User: The target is the AbiEi antitoxin C-terminal domain-containing protein from Actinomycetota.

Target sequence: MPAATLLRAGERATSRSTFYRRANAGAYERIARGLYLPSDADAADWDWLEAAAKHPKATICLTSALAYYDLTDDIPQALDIAIPRGSRTPATEGAIAWHHFAADSFGLGRTTIAIPGSNMHIGIYSPERSIADAFRLRGSLGYELGRDALRRWLGQGGKPADLLEIASKLPRTRGPLLRTLEVMA

Starting binder: DRREEAVKNFRFRTRFAARKIEKRRRRGASEEELEELKEKTARELVEFLEEVRREVDPELADRLARAFEAGKIVKSELLRERVKERLRDFLR

Modelled complex:
């Protein structure tokens, strides 16, 4: 399937009127104000593109990050995106669940990935940070997400020491994680 | 608006699921692994529609199910065939 290429109105066209004529003929779909995709693009990238466009520190987290790493087969209800606490939650047209993560630890385990078929990048948390967050937020996410992700991660060669190091830098995370690791032994 | 949110979430979930199945296939997953993933995915998508029916709007849930069957939500045949089987029970 062709990769998505994010377009702004008039981009890569001789004129804005030419761009809109093609859009009216069905060549593009509008994903948000001023943002378009070719109609034959993989629709799975729309929410990633909108999240990245709406906040420079947007970071894929929780169930969405775990699924990216094949650490869960759960389908998130919306794209889970972290932004630093204190940021205003962006208005979105896509299904994006914004989470405010503590500013002091926001960068812990954060990296970036290219959004396929676009000139954009988006943040994502590492497997270790994503598992740690699933344990930290188990009260709202349920206990099975983090436990199952941990089991898969260990089967992929994950090192408990690396995970516990990250967990030690987050509130209410290391203890539950350590207890779960002990039961799995 | 709860109805608008449900539509957005269903579209996201189906597209996410289709991409996940295709990604697993491209990585060389066995036919057995793919079938298990499709079946789990189909159950979860129908469970979401049942939640919409119960907690949001029964008519909307039926419309989303029918739109999915018609290929108006996602074009992936890998996902659509398995979900369509479960939707027959949902729409009865």
């Amino acid at each position: 399937m062709p990769a998505a290429t994010l377009l702004r109105a008039g981009e890569r066209a001789t004129s804005r009127s030419t761009f809109y004529r093609r859009a009216n003929a069905g060549a593009y779909e509008r994903i948000a104000r001023g943002l378009y995709l070719p109609s034959d693009a993989d629709a799975a990238d729309w929410d990633w593109l909108e999240a990245a466009a709406k906040h420079p520190k947007a970071t894929i987290c929780l169930t969405s990050a775990l699924a990216y790493y094949d650490l869960t087969d759960d389908i998130p209800q919306a794209l889970d995106i972290a932004i630093p606490r204190g940021s205003r939650t962006p208005a979105t047209e896509g299904a994006i669940a914004w989470h405010h993560f503590a500013a002091d630890s926001f960068g812990l385990g954060r990296t970036t990935i290219a959004i396929p078929g676009s000139n954009m990048h988006i943040g994502i948390y590492s497997p270790e940070r994503s598992i740690a967050d699933a344990f930290r937020l188990r009260g709202s996410l349920g206990y099975e997400l983090g436990r199952d992700a941990l089991r898969r991660w260990l089967g992929q060669g994950g090192k408990p020491a690396d995970l516990l190091e990250i967990a030690s830098k987050l509130p209410r995370t290391r203890g539950p994680l350590l207890r779960t690791l002990e039961v799995m032994a | 608006d709860r109805r608008e949110e449900a539509v957005k979430n269903f579209r996201f979930r189906t597209r996410f699921a289709a991409r996940k199945i295709e990604k697993r296939r491209r990585r060389g997953a066995s036919e057995e692994e793919l079938e298990e993933l499709k079946e789990k995915t189909a159950r979860e998508l129908v469970e979401f529609l049942e939640e919409v029916r119960r907690e949001v709007d029964p008519e909307l849930a039926d419309r989303l199910a029918r739109a999915f069957e018609a290929g108006k939500i996602v074009k992936s045949e890998l996902l659509r065939e398995r979900v369509k089987e479960r939707l027959r029970d949902f729409l009865r």

All structures and outcomes here are computed predictions, untested by experiment. What does the binder change Glu51Asp do?

Model: Predicted affinity stays about the same, so the starting design is kept. Position 51 lies in the binder's second helix, and neither acidic side chain makes lasting contact with the target.

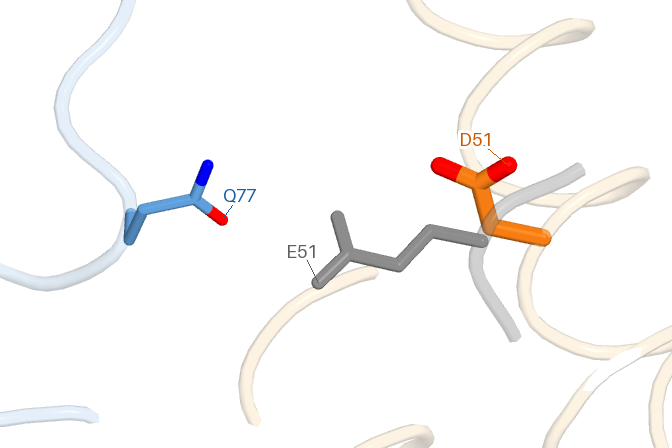
Glu51Asp, with the old side chain in gray, the new one in orange and target Gln77 in blue. Throughout, dashed lines are the polar contacts of just the one model drawn; the discussion ignores those that don't recur across predictions.

User: What about Phe12Lys, in the first helix?

Model: It is predicted to weaken binding greatly and is dropped. The binder's Phe12 rests against target Asp47, Pro76, Gln77, Ala78, Leu79 and Ala95. With lysine, the binder cannot be placed reliably. A charged chain is probably a poor substitute for a broad ring in this largely nonpolar patch.

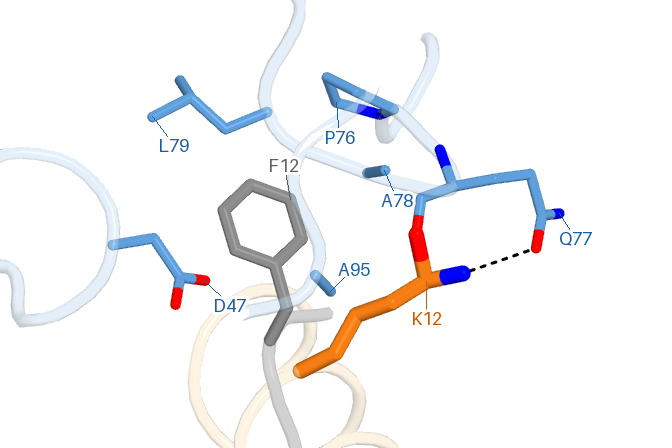
Phe12Lys among target Asp47, Pro76, Gln77, Ala78, Leu79 and Ala95.

User: And Arg19Lys, further along that helix?

Model: Predicted affinity increases, making this the best design so far. Lysine keeps the salt bridge to target Asp45 but gives up arginine's packing and backbone hydrogen bond with target Ala44. These contacts do not explain the gain.

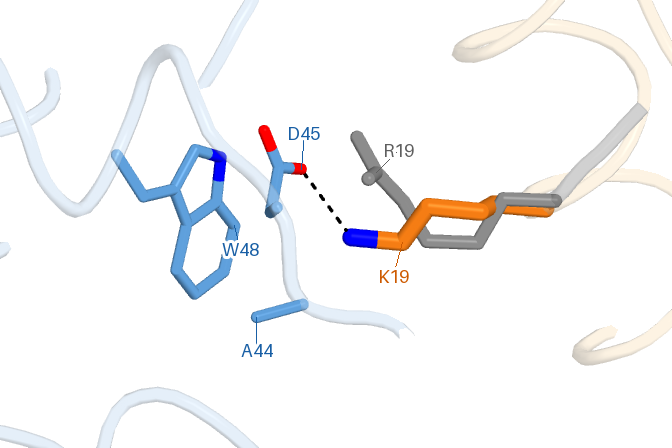
Arg19Lys beside target Ala44, Asp45 and Trp48.

User: How do Phe12Leu, Arg13Met and Phe16Leu fare together?

Model: They leave predicted affinity essentially unchanged and are not kept. Leu12 retains only target Ala78 and Ala95, while Leu16 holds target Pro76 but loses Ala67. Met13 adds target Gln77 to its contact with Ile75, and the binder's Asn9 and Glu44 also gain contacts there. These gains may offset the missing rings.

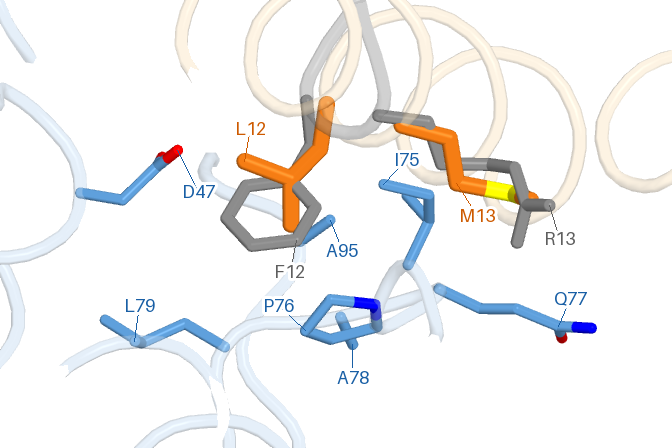
Phe12Leu and Arg13Met with target Asp47, Ile75 through Leu79, and Ala95.

User: What happens with Phe12Val?

Model: Predicted affinity decreases sharply, so Phe12 stays. No dependable bound arrangement emerges. Valine is nonpolar but probably too short to span the target patch from Pro76 to Ala95.

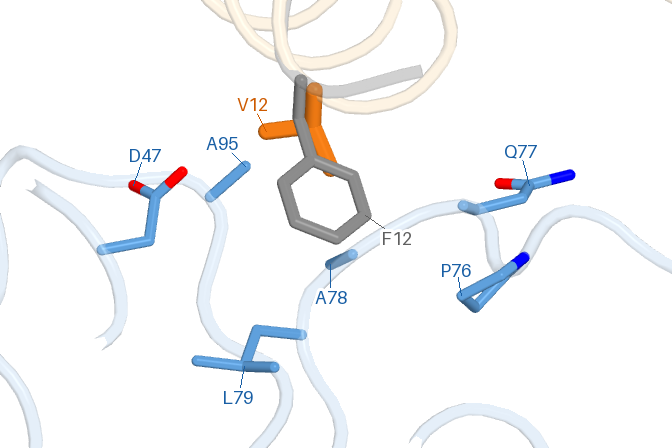
Phe12Val laid onto the earlier pose, near target Pro76, Leu79 and Ala95.

User: And Phe16Pro?

Model: This step is predicted to weaken binding severely and is discarded. The binder's Phe16 lies against target Ala67 and Pro76, whereas the variant has no trustworthy placement. Proline removes the ring and may also distort the first helix, since it cannot donate a backbone hydrogen bond.

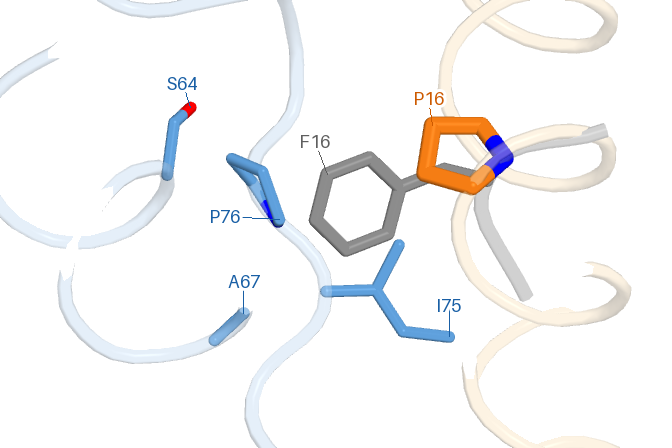
Phe16Pro laid onto the earlier pose, near target Ala67, Ile75 and Pro76.

User: What does Arg27Glu do?

Model: Predicted affinity decreases, and arginine is retained. Late in the first helix, Arg27 forms a salt bridge with target Asp70. Glutamate puts a negative charge there instead, which probably repels it. A new bridge from the binder's Lys23 to that aspartate apparently cannot compensate.

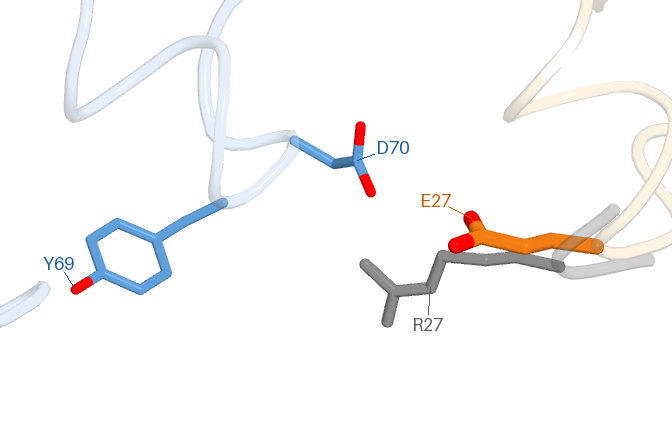
Arg27Glu beside target Tyr69 and Asp70.

User: How about Arg13Gln?

Model: It is predicted to strengthen binding and joins Lys19 in the best design so far. Arginine touches target Ile75, while glutamine touches both Ile75 and Gln77. The binder also shifts: its Glu44 hydrogen bonds to the target's Ile75 backbone, and its Phe48 meets target Gln77. The benefit may come partly from drawing in the second helix.

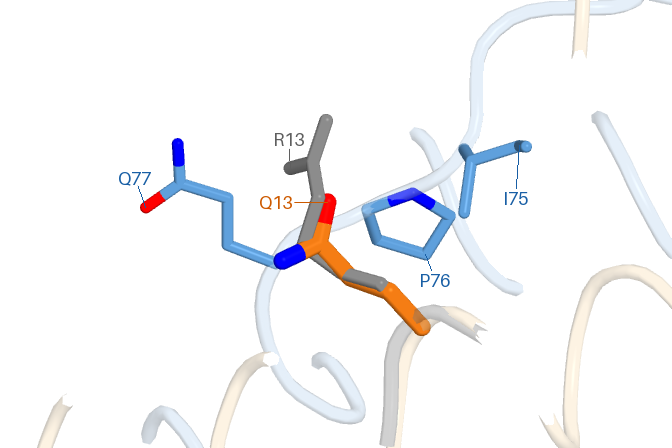
Arg13Gln with target Ile75, Pro76 and Gln77.

User: What comes of Arg24His?

Model: Predicted affinity decreases, so the change is dropped. Arg24, in the first helix, forms salt bridges with target Asp70 and Asp73, despite lying near the target's positive Arg152. Histidine, shorter and mostly neutral, makes no persistent contact, suggesting that the bridges outweigh the repulsion.

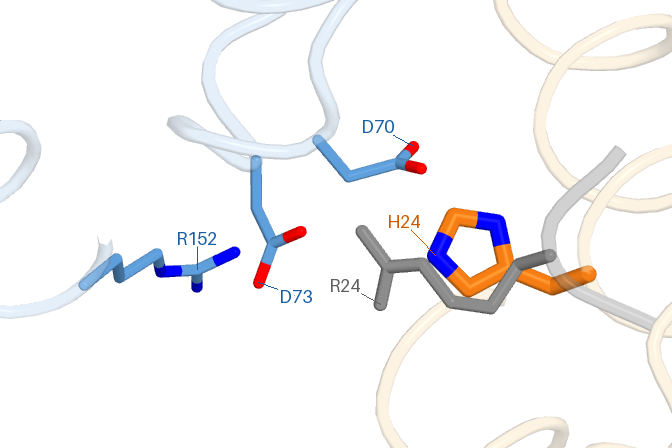
Arg24His with target Asp70, Asp73 and Arg152.

User: And Asn9Leu, Phe12Lys and Leu37Gly in one step?

Model: Predicted affinity decreases greatly, and none is kept. Beforehand, Asn9 grazes the target patch that Phe12 occupies, and Leu37 in the second helix leans on target Asp73. Afterwards, the binder's placement is uncertain. Phe12Lys could account for this, given its earlier result alone, so the other changes cannot be judged.

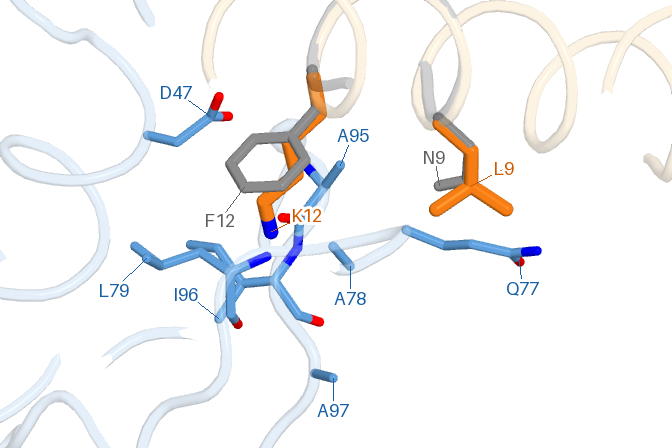
Phe12Lys and Asn9Leu laid onto the earlier pose, near target Gln77, Ala78, Leu79 and Ala95.

User: What about Glu44Gln, in the second helix?

Model: Predicted affinity increases, and the change is carried forward. Both residues hydrogen bond to the backbone of target Ile75, but glutamate sits close to the target's negative Asp74. The neutral amide probably relieves that repulsion while preserving the bond.

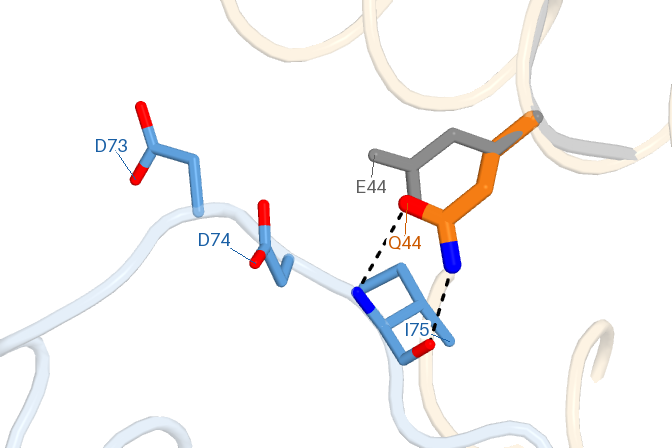
Glu44Gln near target Asp73, Asp74 and Ile75, with the old binder laid onto the new pose.

User: How does Arg24Ala fare?

Model: It is predicted to weaken binding, so Arg24 remains. Alanine loses the salt bridges to target Asp70 and Asp73, and the binder's Leu37 also leaves Asp73. As with histidine, the likely cost is losing a long, positive side chain.

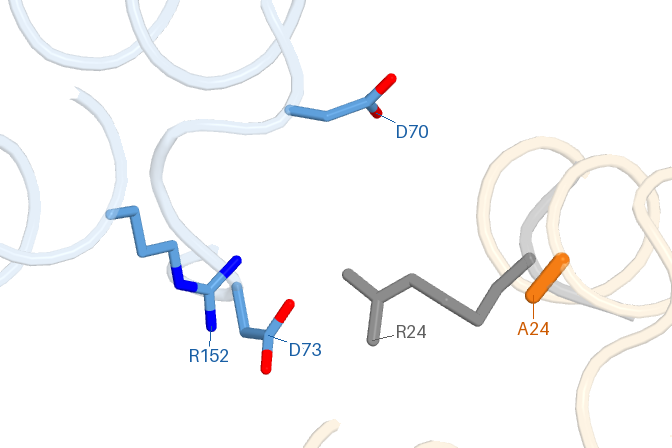
Arg24Ala with target Asp70, Asp73 and Arg152.

User: What if Arg3Ile, Gln13Arg and Lys19Arg are combined?

Model: Predicted affinity holds roughly level, and the best design so far stands. Ile3 brushes target Ala32 and Leu35, where arginine has no stable contact. Arg13 keeps glutamine's packing and adds a hydrogen bond to the target's Ile75 backbone, while Arg19 still pairs with target Asp45. The first helix gains contact with target Leu6, but the binder's Lys40 loses its bridge to target Asp74. Reversing two earlier gains costs little here, perhaps because other effects compensate.

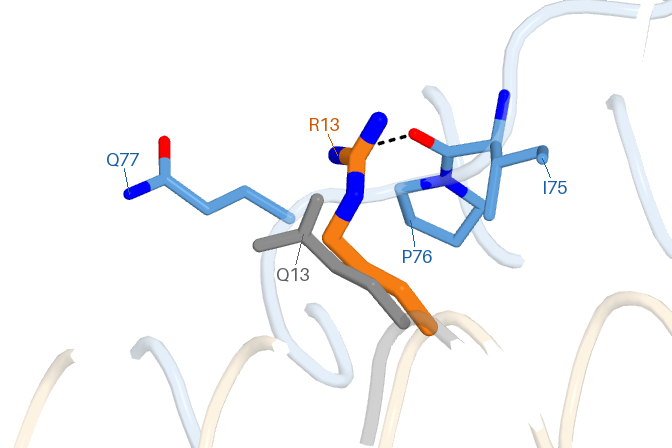
Gln13Arg with target Ile75, Pro76 and Gln77.

User: And Phe12Leu by itself?

Model: Predicted affinity decreases steeply, and the change is rejected. Leucine keeps target Asp47, Ala78, Leu79 and Ala95 but loses Pro76 and Gln77, and the binder moves. Since it is tolerated alongside Met13 and Leu16 in an earlier design, its cost seems to depend on the surrounding residues.

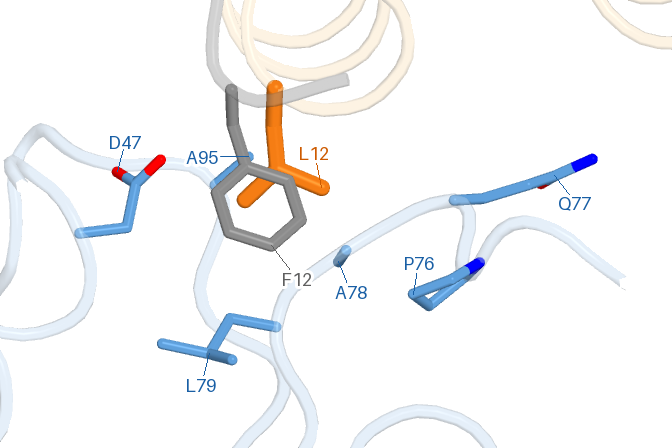
Phe12Leu among target Asp47, Pro76 through Leu79, and Ala95.

User: What does Arg11Ile do?

Model: It makes little difference to predicted affinity and is not adopted. At this first-helix position, isoleucine keeps target Leu37 but loses Pro38. The binder's Glu4, Val7 and Lys8 pick up target Leu6, possibly balancing the loss.

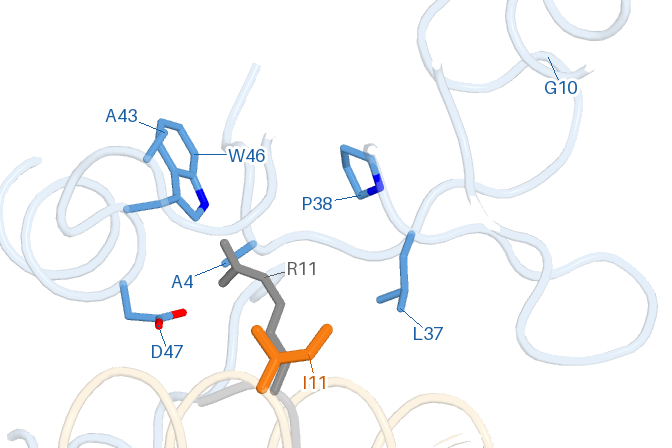
Arg11Ile near target Leu37, Pro38, Ala43 and Trp46.

User: How about Arg15Asp, Lys20Gln and Thr41Ser?

Model: Together they are predicted to strengthen binding, and all enter the best design so far. In the first helix, Asp15 trades arginine's backbone hydrogen bond with target Ala43 for one with Ala44, while resting against Ala43. Gln20 keeps the bond to target Ala67 but loses Asp70, Thr72 and Asp73. In the second helix, Ser41 only skims target Ile75, as threonine does. Meanwhile, the binder's Lys23 gains target Ala67 and Asp70, and its Leu45 meets target Ile75. No single change can be credited.

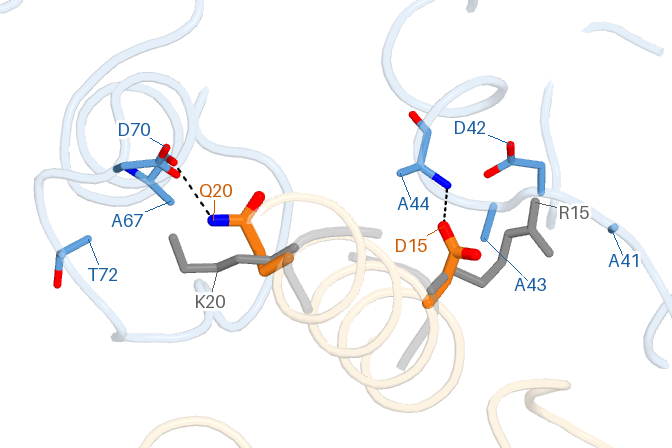
Arg15Asp and Lys20Gln near target Ala43, Ala44, Ala67, Asp70 and Thr72.

User: What happens with Lys8Arg, Gln13Ile and Arg24Ser?

Model: Predicted affinity decreases, so these changes are set aside. The binder shifts, with Arg8 keeping a backbone hydrogen bond to target Glu93 but no longer packing against it. Ile13 still touches target Ile75 and Gln77 but lacks glutamine's bond to the Gln77 backbone. Ser24 loses the bridges to target Asp70 and Asp73, a plausible cause given the other replacements there, though this step does not isolate it.

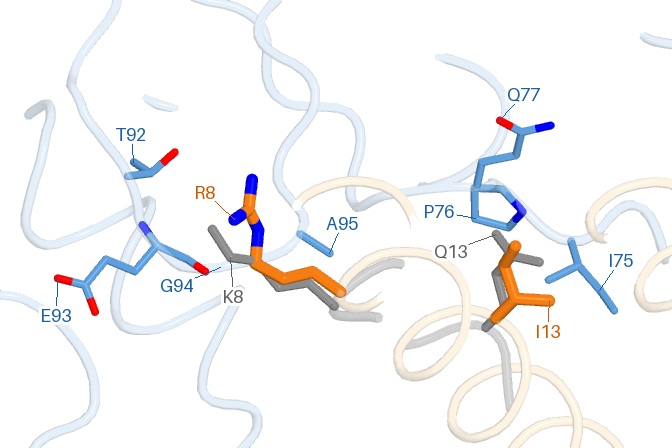
Lys8Arg and Gln13Ile near target Ile75, Gln77, Glu93 and Gly94.

User: Which design is best overall, and what does this target want from a binder?

Model: The best carries Arg13Gln, Arg15Asp, Arg19Lys, Lys20Gln, Thr41Ser and Glu44Gln. Its predicted affinity is far above the starting design's, and its interface is modelled with confidence.

Final binder: DRREEAVKNFRFQTDFAAKQIEKRRRRGASEEELEELKEKSARQLVEFLEEVRREVDPELADRLARAFEAGKIVKSELLRERVKERLRDFLR

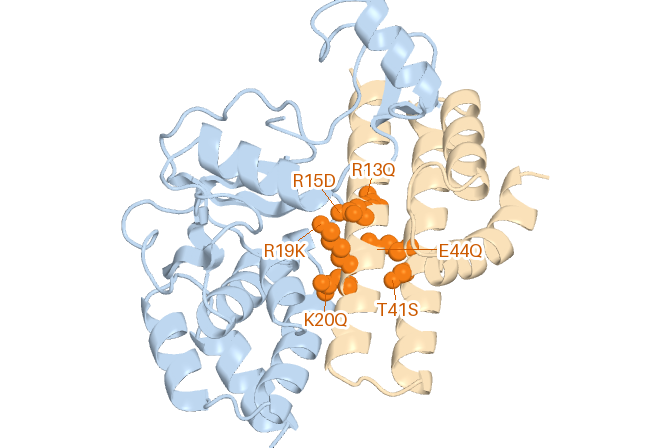
The final complex, with the target pale blue, the binder pale orange and side chains that differ from the start as orange spheres.

The predictions favor an intact first helix with phenylalanine at binder positions 12 and 16, covering the target surface around Pro76. They favor long, positive side chains at 24 and 27, facing the target's acidic Asp70 and Asp73 patch, and lysine at 19 opposite target Asp45. Neutral glutamines at 13 and 44 suit the target backbone at Gln77 and Ile75. Asp15, Gln20 and Ser41 are supported only as a group, while binder positions 11 and 51 tolerate the changes tried.

They disfavor lysine or valine at 12, where even leucine is risky, along with proline at 16, short neutral residues at 24, and negative charge at 27 or 44 beside the target's aspartates.